Side-chain replacements in a minibinder for an acyl-CoA thioesterase

The target is an acyl-CoA thioesterase from Alphaproteobacteria, a member of an enzyme family that hydrolyzes the thioester bond of acyl-CoA. The site consists of a helix, the exposed edge of a neighboring beta strand, and the loops around them.

Target sequence: MPADANPAGDIFGGWLMAHMDMAAGIVAARHCKGRAATVAVEAMKFLQPVRVGDEVSVYADLVQTGRTSMTIDVEAWRRDRTGDERSRVTQARFIFVALDAERRSRVIPRSESEDASNQSQ

Starting binder, 83 residues: MRIQVELTRPDGRRTRITFPVPDLPPEEAERLVEAVAERLERWLRLVPGVRIRRLAPDFLAFTEPAPGAGELREYRLRVRAVD

Here is the predicted structure of the unmutated complex.
Amino acid sequence: MPADANPAGDIFGGWLMAHMDMAAGIVAARHCKGRAATVAVEAMKFLQPVRVGDEVSVYADLVQTGRTSMTIDVEAWRRDRTGDERSRVTQARFIFVALDAERRSRVIPRSESEDASNQSQ
Amino acid sequence: MRIQVELTRPDGRRTRITFPVPDLPPEEAERLVEAVAERLERWLRLVPGVRIRRLAPDFLAFTEPAPGAGELREYRLRVRAVD
């Protein structure tokens, strides 16, 4: 459980997940040129603990665009403040949906290089 | 450019989480920093017993219930845009 591995974050439940969600949300909002909201988190893996004093880097990568949805793989890596060791601590897949001004789902603008048929949502 | 979120525990020890973002003009970077802080505040409001004080658009303090009566354990959370 991530709670066992992150003394600073364990008190507040989902601390690391909140940061992963924010990182993915920035990628999603940039991609859809507007508001996006998290609708699902899938394939969650808790790999290693985070220790007090570690630095954590979060990386978000858009892997699929549907009609209104975006699938973003997110990884969190820690580094010991006194050493060069890096290890992956958590990874998950986040699903975002593009929203309009009324907070309803909206179609994501197609880029010139994307094929709309690749998108099932 | 990167966004850094730094949590300072009551004992002064810190945890930092960073993630990369596009390079942005200063005003846009400031708005992003504020949006990140606002999002973190929303997550914190889901935690039972936590009381939050927003000290600035990029900075908040929050407390958790302490075991002893009358003791408050204050955490501080600051968001920055860094290179």

All structures and rankings here are computed predictions, not laboratory measurements.

In the starting model, the binder's second strand pairs with the target's edge strand, binder Arg16 and Thr18 making backbone hydrogen bonds to target Val56 and Val58. The binder's sheet and helix lie against the target helix, from Trp15 to Arg30. Binder Arg16 and Arg39 form salt bridges with target Glu55 and Asp21, respectively. Each mutant is made from, and compared with, the best design so far, called the working design. Replacements always refer to the binder.

The Y75L mutant ranks about the same as the working design. Tyr75, on the binder's fifth strand, only grazes target Ile11, and the smaller leucine has no consistent contact. There seems to be little to lose here, and the starting sequence stays in place.

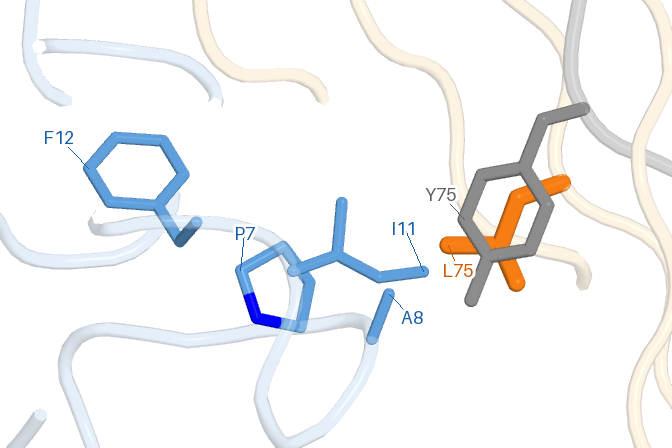
Y75L near target Ile11 and Phe12, with the old side chain in gray, the new one in orange and target residues in blue. Each close-up shows one of several predicted models, with close polar atoms joined by dashes; the description keeps to bonds found in a majority of the models.

With V47I/A66G, the ranking is essentially unchanged. Both positions are in binder loops. Val47 brushes target Phe12 and isoleucine brushes Ile11 instead, while position 66 stays clear of the target as either alanine or glycine. Neither replacement is kept.

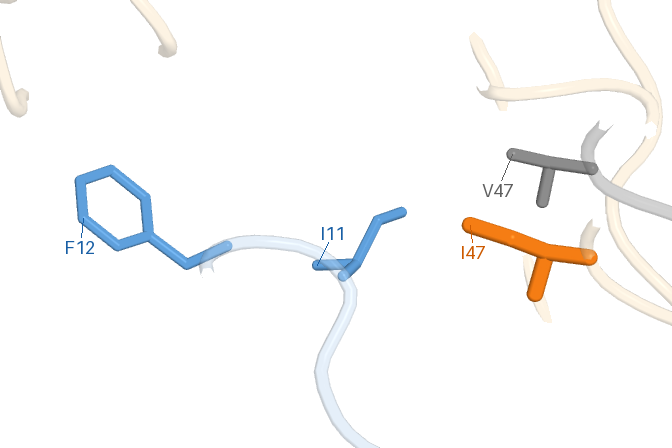
V47I beside target Ile11 and Phe12.

I17L/P22D/R39I/L44N ranks worse and is dropped. In the working design, Ile17 rests on target His19 and Val56, Pro22 lies against Arg30, Arg39 pairs with Asp21, and Leu44 just reaches Phe12. The mutant has no reliable predicted placement, so its contacts cannot be read. Losing the salt bridge or making two nonpolar positions polar could each matter, but the four replacements cannot be separated.

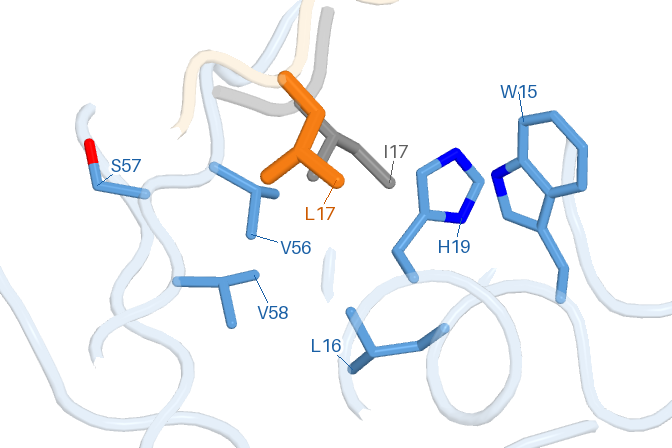
I17L, laid onto the earlier design's pose, near target Trp15, His19 and Val56.

V36M also ranks worse, and valine stays. Val36, on the binder helix, sits against target Met22, and with methionine there the model finds no convincing arrangement of the complex. Because this is a lone replacement, the loss belongs to position 36. A plausible reading is that the space between the two helices suits a compact side chain and cannot take a long one.

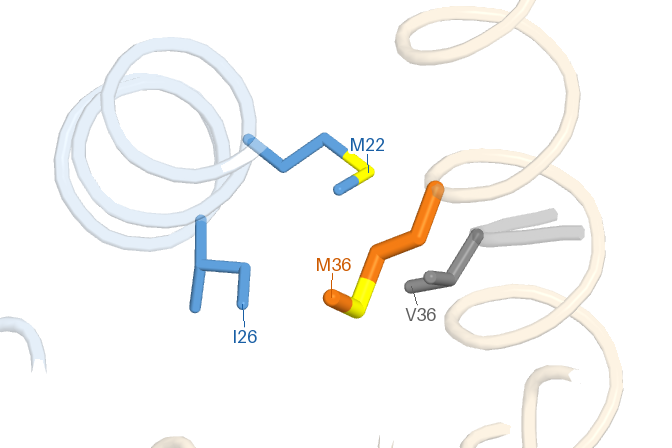
V36M next to target Met22 and Ile26.

The V5Y/R16H/I17Y/R39K mutant comes out level with the working design. Val5 touches target His19, whereas Tyr5 hydrogen-bonds to it and also reaches Trp15. Tyr17 keeps the contacts with His19 and Val56 and adds packing and a hydrogen bond to Trp15. His16 gives up the Glu55 salt bridge but gains a backbone bond to Asp54, and Lys39 preserves the pairing with Asp21. Gains and losses may cancel, or may all be small. The set is not carried forward.

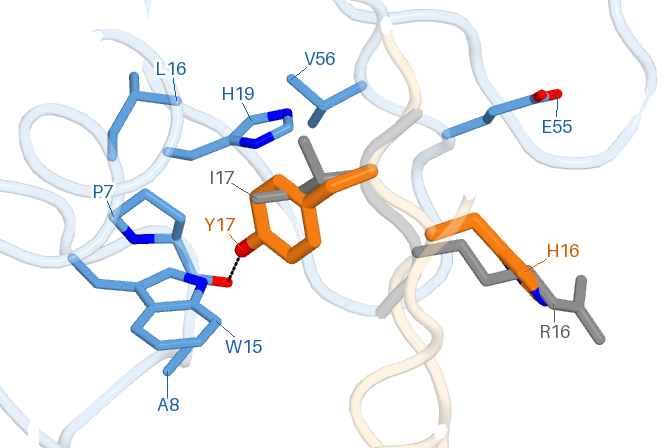
I17Y and R16H with target Trp15, His19, Glu55 and Val56.

L7K makes no real difference to the ranking. Leu7, on the binder's first strand, lies on target Trp15, and so does lysine. Its methylene groups can presumably stand in for leucine against the indole ring while the charged tip stays exposed. Leucine remains.

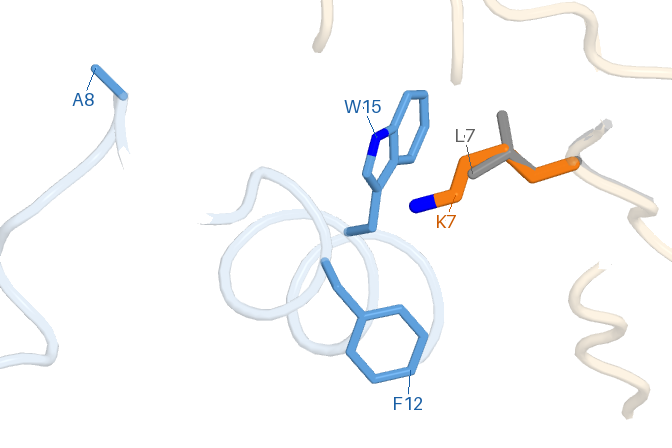
L7K beside target Phe12 and Trp15.

R2S/L7Y/R13H/I17R ranks worse, and the working design stands. The original residues all touch the target: Arg2 hydrogen-bonds to Ser57, Leu7 covers Trp15, Arg13 leans on Val52, and Ile17 meets His19 and Val56. No trustworthy pose emerges for the mutant. A charged arginine in the largely nonpolar surroundings of position 17 is a reasonable suspect, though any of the other replacements may contribute.

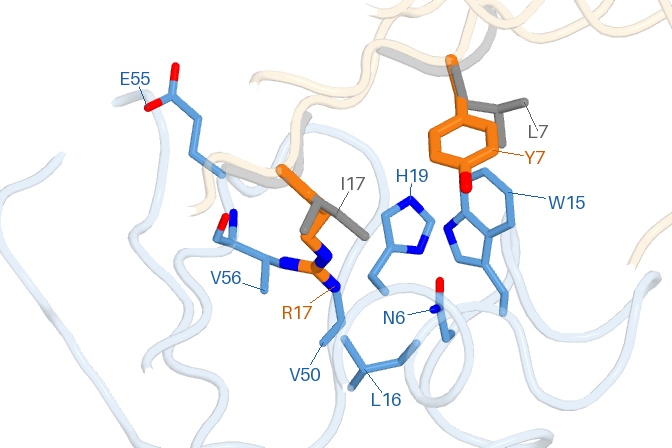
I17R and L7Y, laid onto the earlier design's pose, near target Trp15, His19 and Val56.

For L7I, the ranking holds steady. Isoleucine keeps leucine's contact with target Trp15 and also reaches Phe12, with no evident benefit, so it is not adopted. Together with the lysine mutant, this suggests that position 7 accepts aliphatic chains of different shapes.

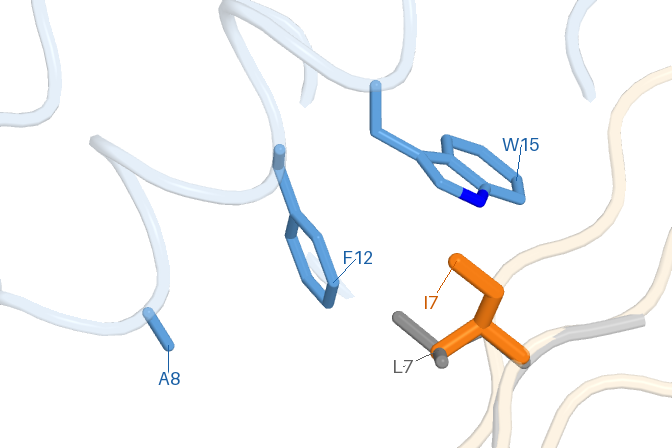
L7I against target Phe12 and Trp15.

R16K ranks on a par with the working design and is not kept. Lysine retains the backbone hydrogen bond to target Val56 but loses arginine's salt bridge with Glu55. That ion pair therefore appears dispensable, as can happen when water competes for both charges.

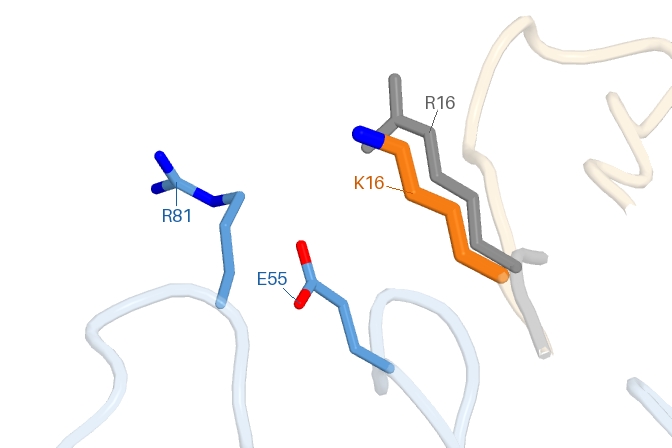
R16K near target Glu55 and Arg81.

I17V leaves the ranking where it is. Valine is one carbon shorter than isoleucine, yet it still contacts target His19 and Val56, and it touches Trp15 too. Both residues are nonpolar and branched at the beta carbon, a shape that suits a strand, which may explain the tolerance. Ile17 stays.

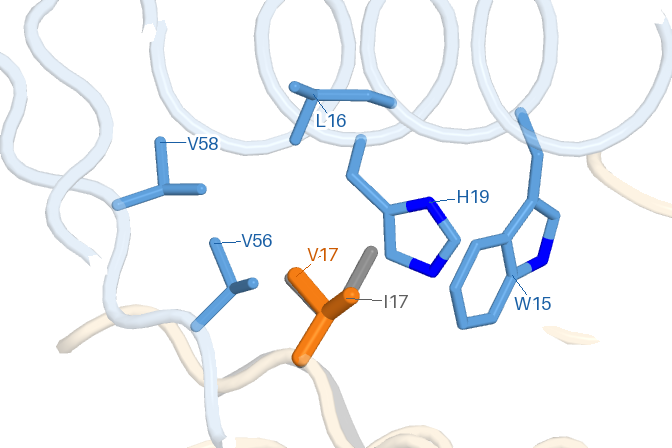
I17V among target Trp15, His19 and Val56.

The T18S/R39A/L40V/W43L mutant ranks worse and is discarded. Thr18 belongs to the strand pairing, Arg39 contacts target Asp21 and Met22, Leu40 contacts His19 and Met22, and Trp43 contacts Ala18 and Asp21. The model cannot place this mutant with confidence. Every replacement shrinks a side chain, three of them on one face of the binder helix, so the combined loss of packing and charge may be too much. No single one can be blamed.

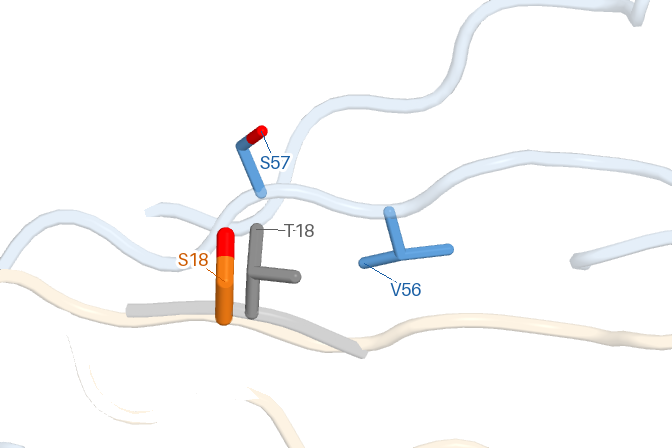
T18S alongside target Val56 and Ser57.

E64W neither raises nor lowers the ranking appreciably. Glu64, on the binder's fourth strand, has no lasting contact, while tryptophan reaches target Pro7 and Ile11. Added bulk at this rim of the site brings no apparent advantage, and the starting sequence is still the working design.

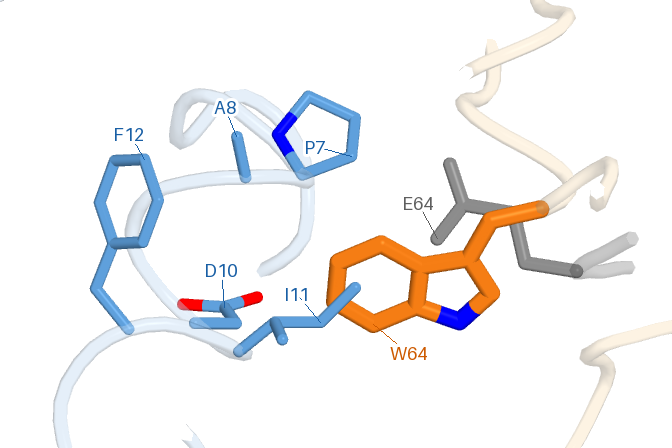
E64W near target Pro7 and Ile11.

V5S/R16S ranks far better and becomes the working design. Where Val5 only rests on target His19, Ser5 sits against both Trp15 and His19 and hydrogen-bonds to each, as a small hydroxyl side chain can with nitrogen-bearing rings. Ser16 lacks the Glu55 salt bridge but makes backbone bonds to Asp54 as well as Val56. The whole binder shifts: its Arg14 backbone bonds to target Gly53, Leu7 reaches Phe12 and Arg9 reaches Val52, while Leu32 leaves Ile26 and Trp43 leaves Ala18 and Asp21.

The longer strand pairing is unlikely to be the whole explanation, since it also appears in the mutant with Tyr5 and His16, which brings no gain. Small side chains may let the sheet settle more closely, but neither serine is tested alone, so the credit goes to the pair.

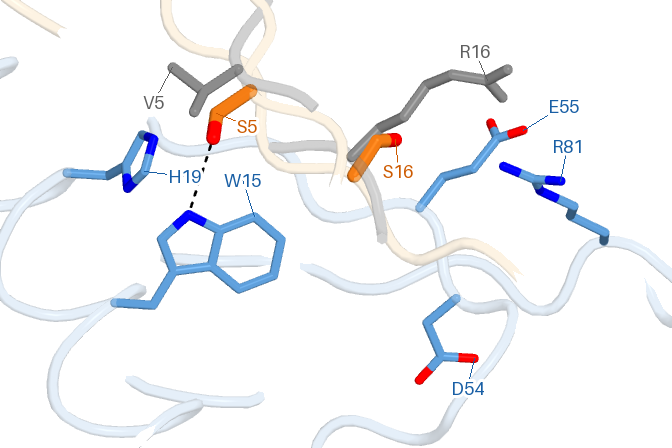
V5S and R16S with target Trp15, His19, Asp54 and Glu55.

R9E ranks better and is carried forward. At this position on the binder's first strand, glutamate lies against target Val52 just as arginine does, and binder Val21 loses its contact with Ile26. These contacts do not explain the gain. Reversing a charge in an arginine-rich stretch of the binder might ease repulsion, but that is conjecture.

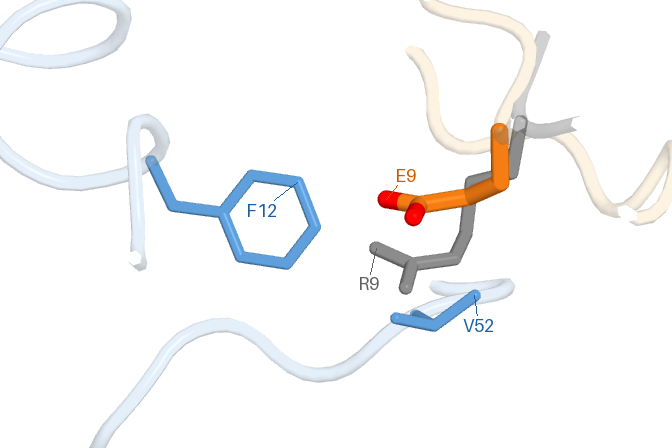
R9E beside target Phe12 and Val52.

I17T ranks far worse, so isoleucine is retained. In the working design, Ile17 now nestles among target Trp15, Leu16, His19 and Val56. Threonine keeps these neighbors except Leu16, and binder Ser5 loses its packing against Trp15. Threonine is nearly the shape of valine, which is tolerated in the starting design, so the likely problem is a hydroxyl buried without a partner. The earlier tyrosine also carries a hydroxyl, but it offers a large nonpolar ring and makes a hydrogen bond to Trp15. Both comparisons come from before the shift in pose and call for some caution.

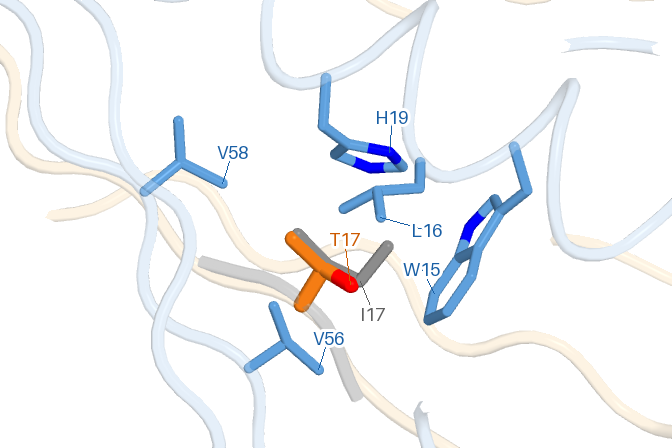
I17T among target Trp15, Leu16, His19 and Val56.

Q4L/L40V/W43F/A66G ranks better and becomes the working design. Positions 4 and 66 make no stable contact before or after. On the binder helix, Leu40 contacts target His19 and Met22, whereas Val40 contacts Trp15 and Ala18. Trp43 lies on Ile11, Gly14 and Trp15, whereas Phe43 lies along Gly14, Met17, Ala18 and Asp21. Binder Leu32 also regains Ile26. The smaller nonpolar pair may fit the flat patch around Gly14 and Ala18 more snugly, although no replacement is isolated. L40V also belongs to an earlier mutant that ranks worse, so its value may depend on its neighbors.

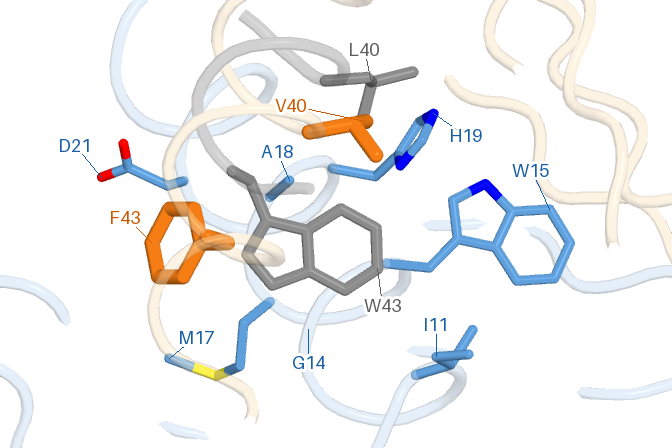
L40V and W43F against target Gly14, Trp15, Met17, Ala18 and Asp21.

This last mutant is the best design overall. It carries Q4L/V5S/R9E/R16S/L40V/W43F/A66G, ranks far better than the start, and has a confidently predicted interface.

Final binder: MRILSELTEPDGRRTSITFPVPDLPPEEAERLVEAVAERVERFLRLVPGVRIRRLAPDFLAFTEPGPGAGELREYRLRVRAVD

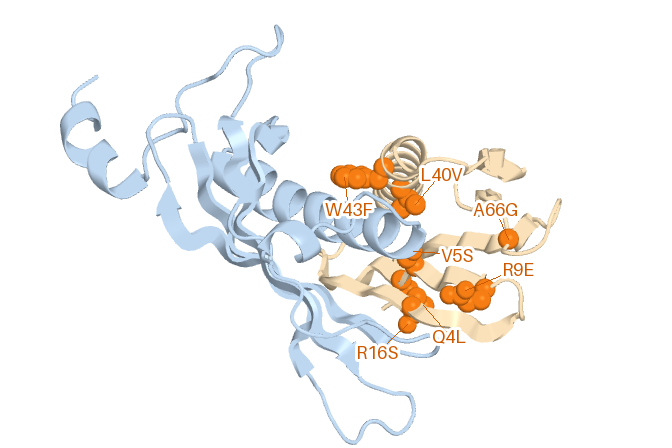
The final complex, with the target in pale blue, the binder in pale orange and side chains that differ from the start as orange spheres.

For this target, the predictions favor a binder strand that pairs along the edge from Gly53 to Val58, using the backbone of binder positions 14, 16 and 18. Beside it, target Trp15 and His19 form the center of the site. They are best met by a hydrophobic residue at binder position 17, such as isoleucine, with a small hydrogen-bonding serine at 5, favored together with serine at 16. An aliphatic chain at 7 covers Trp15, glutamate is preferred to arginine at 9, and Phe19 spans target Met22, Ala23, Ile26 and Val58.

On the binder helix, the predictions favor compact Val36 against target Met22 and, as part of a set, Val40 and Phe43 over the patch around Gly14 and Ala18. A positive residue at 39 faces Asp21, though its contribution is never tested alone. They disfavor a small polar side chain at 17, a long one at 36, and possibly trimming many contact residues at once. A salt bridge to target Glu55 and extra bulk near Ile11 bring no predicted benefit.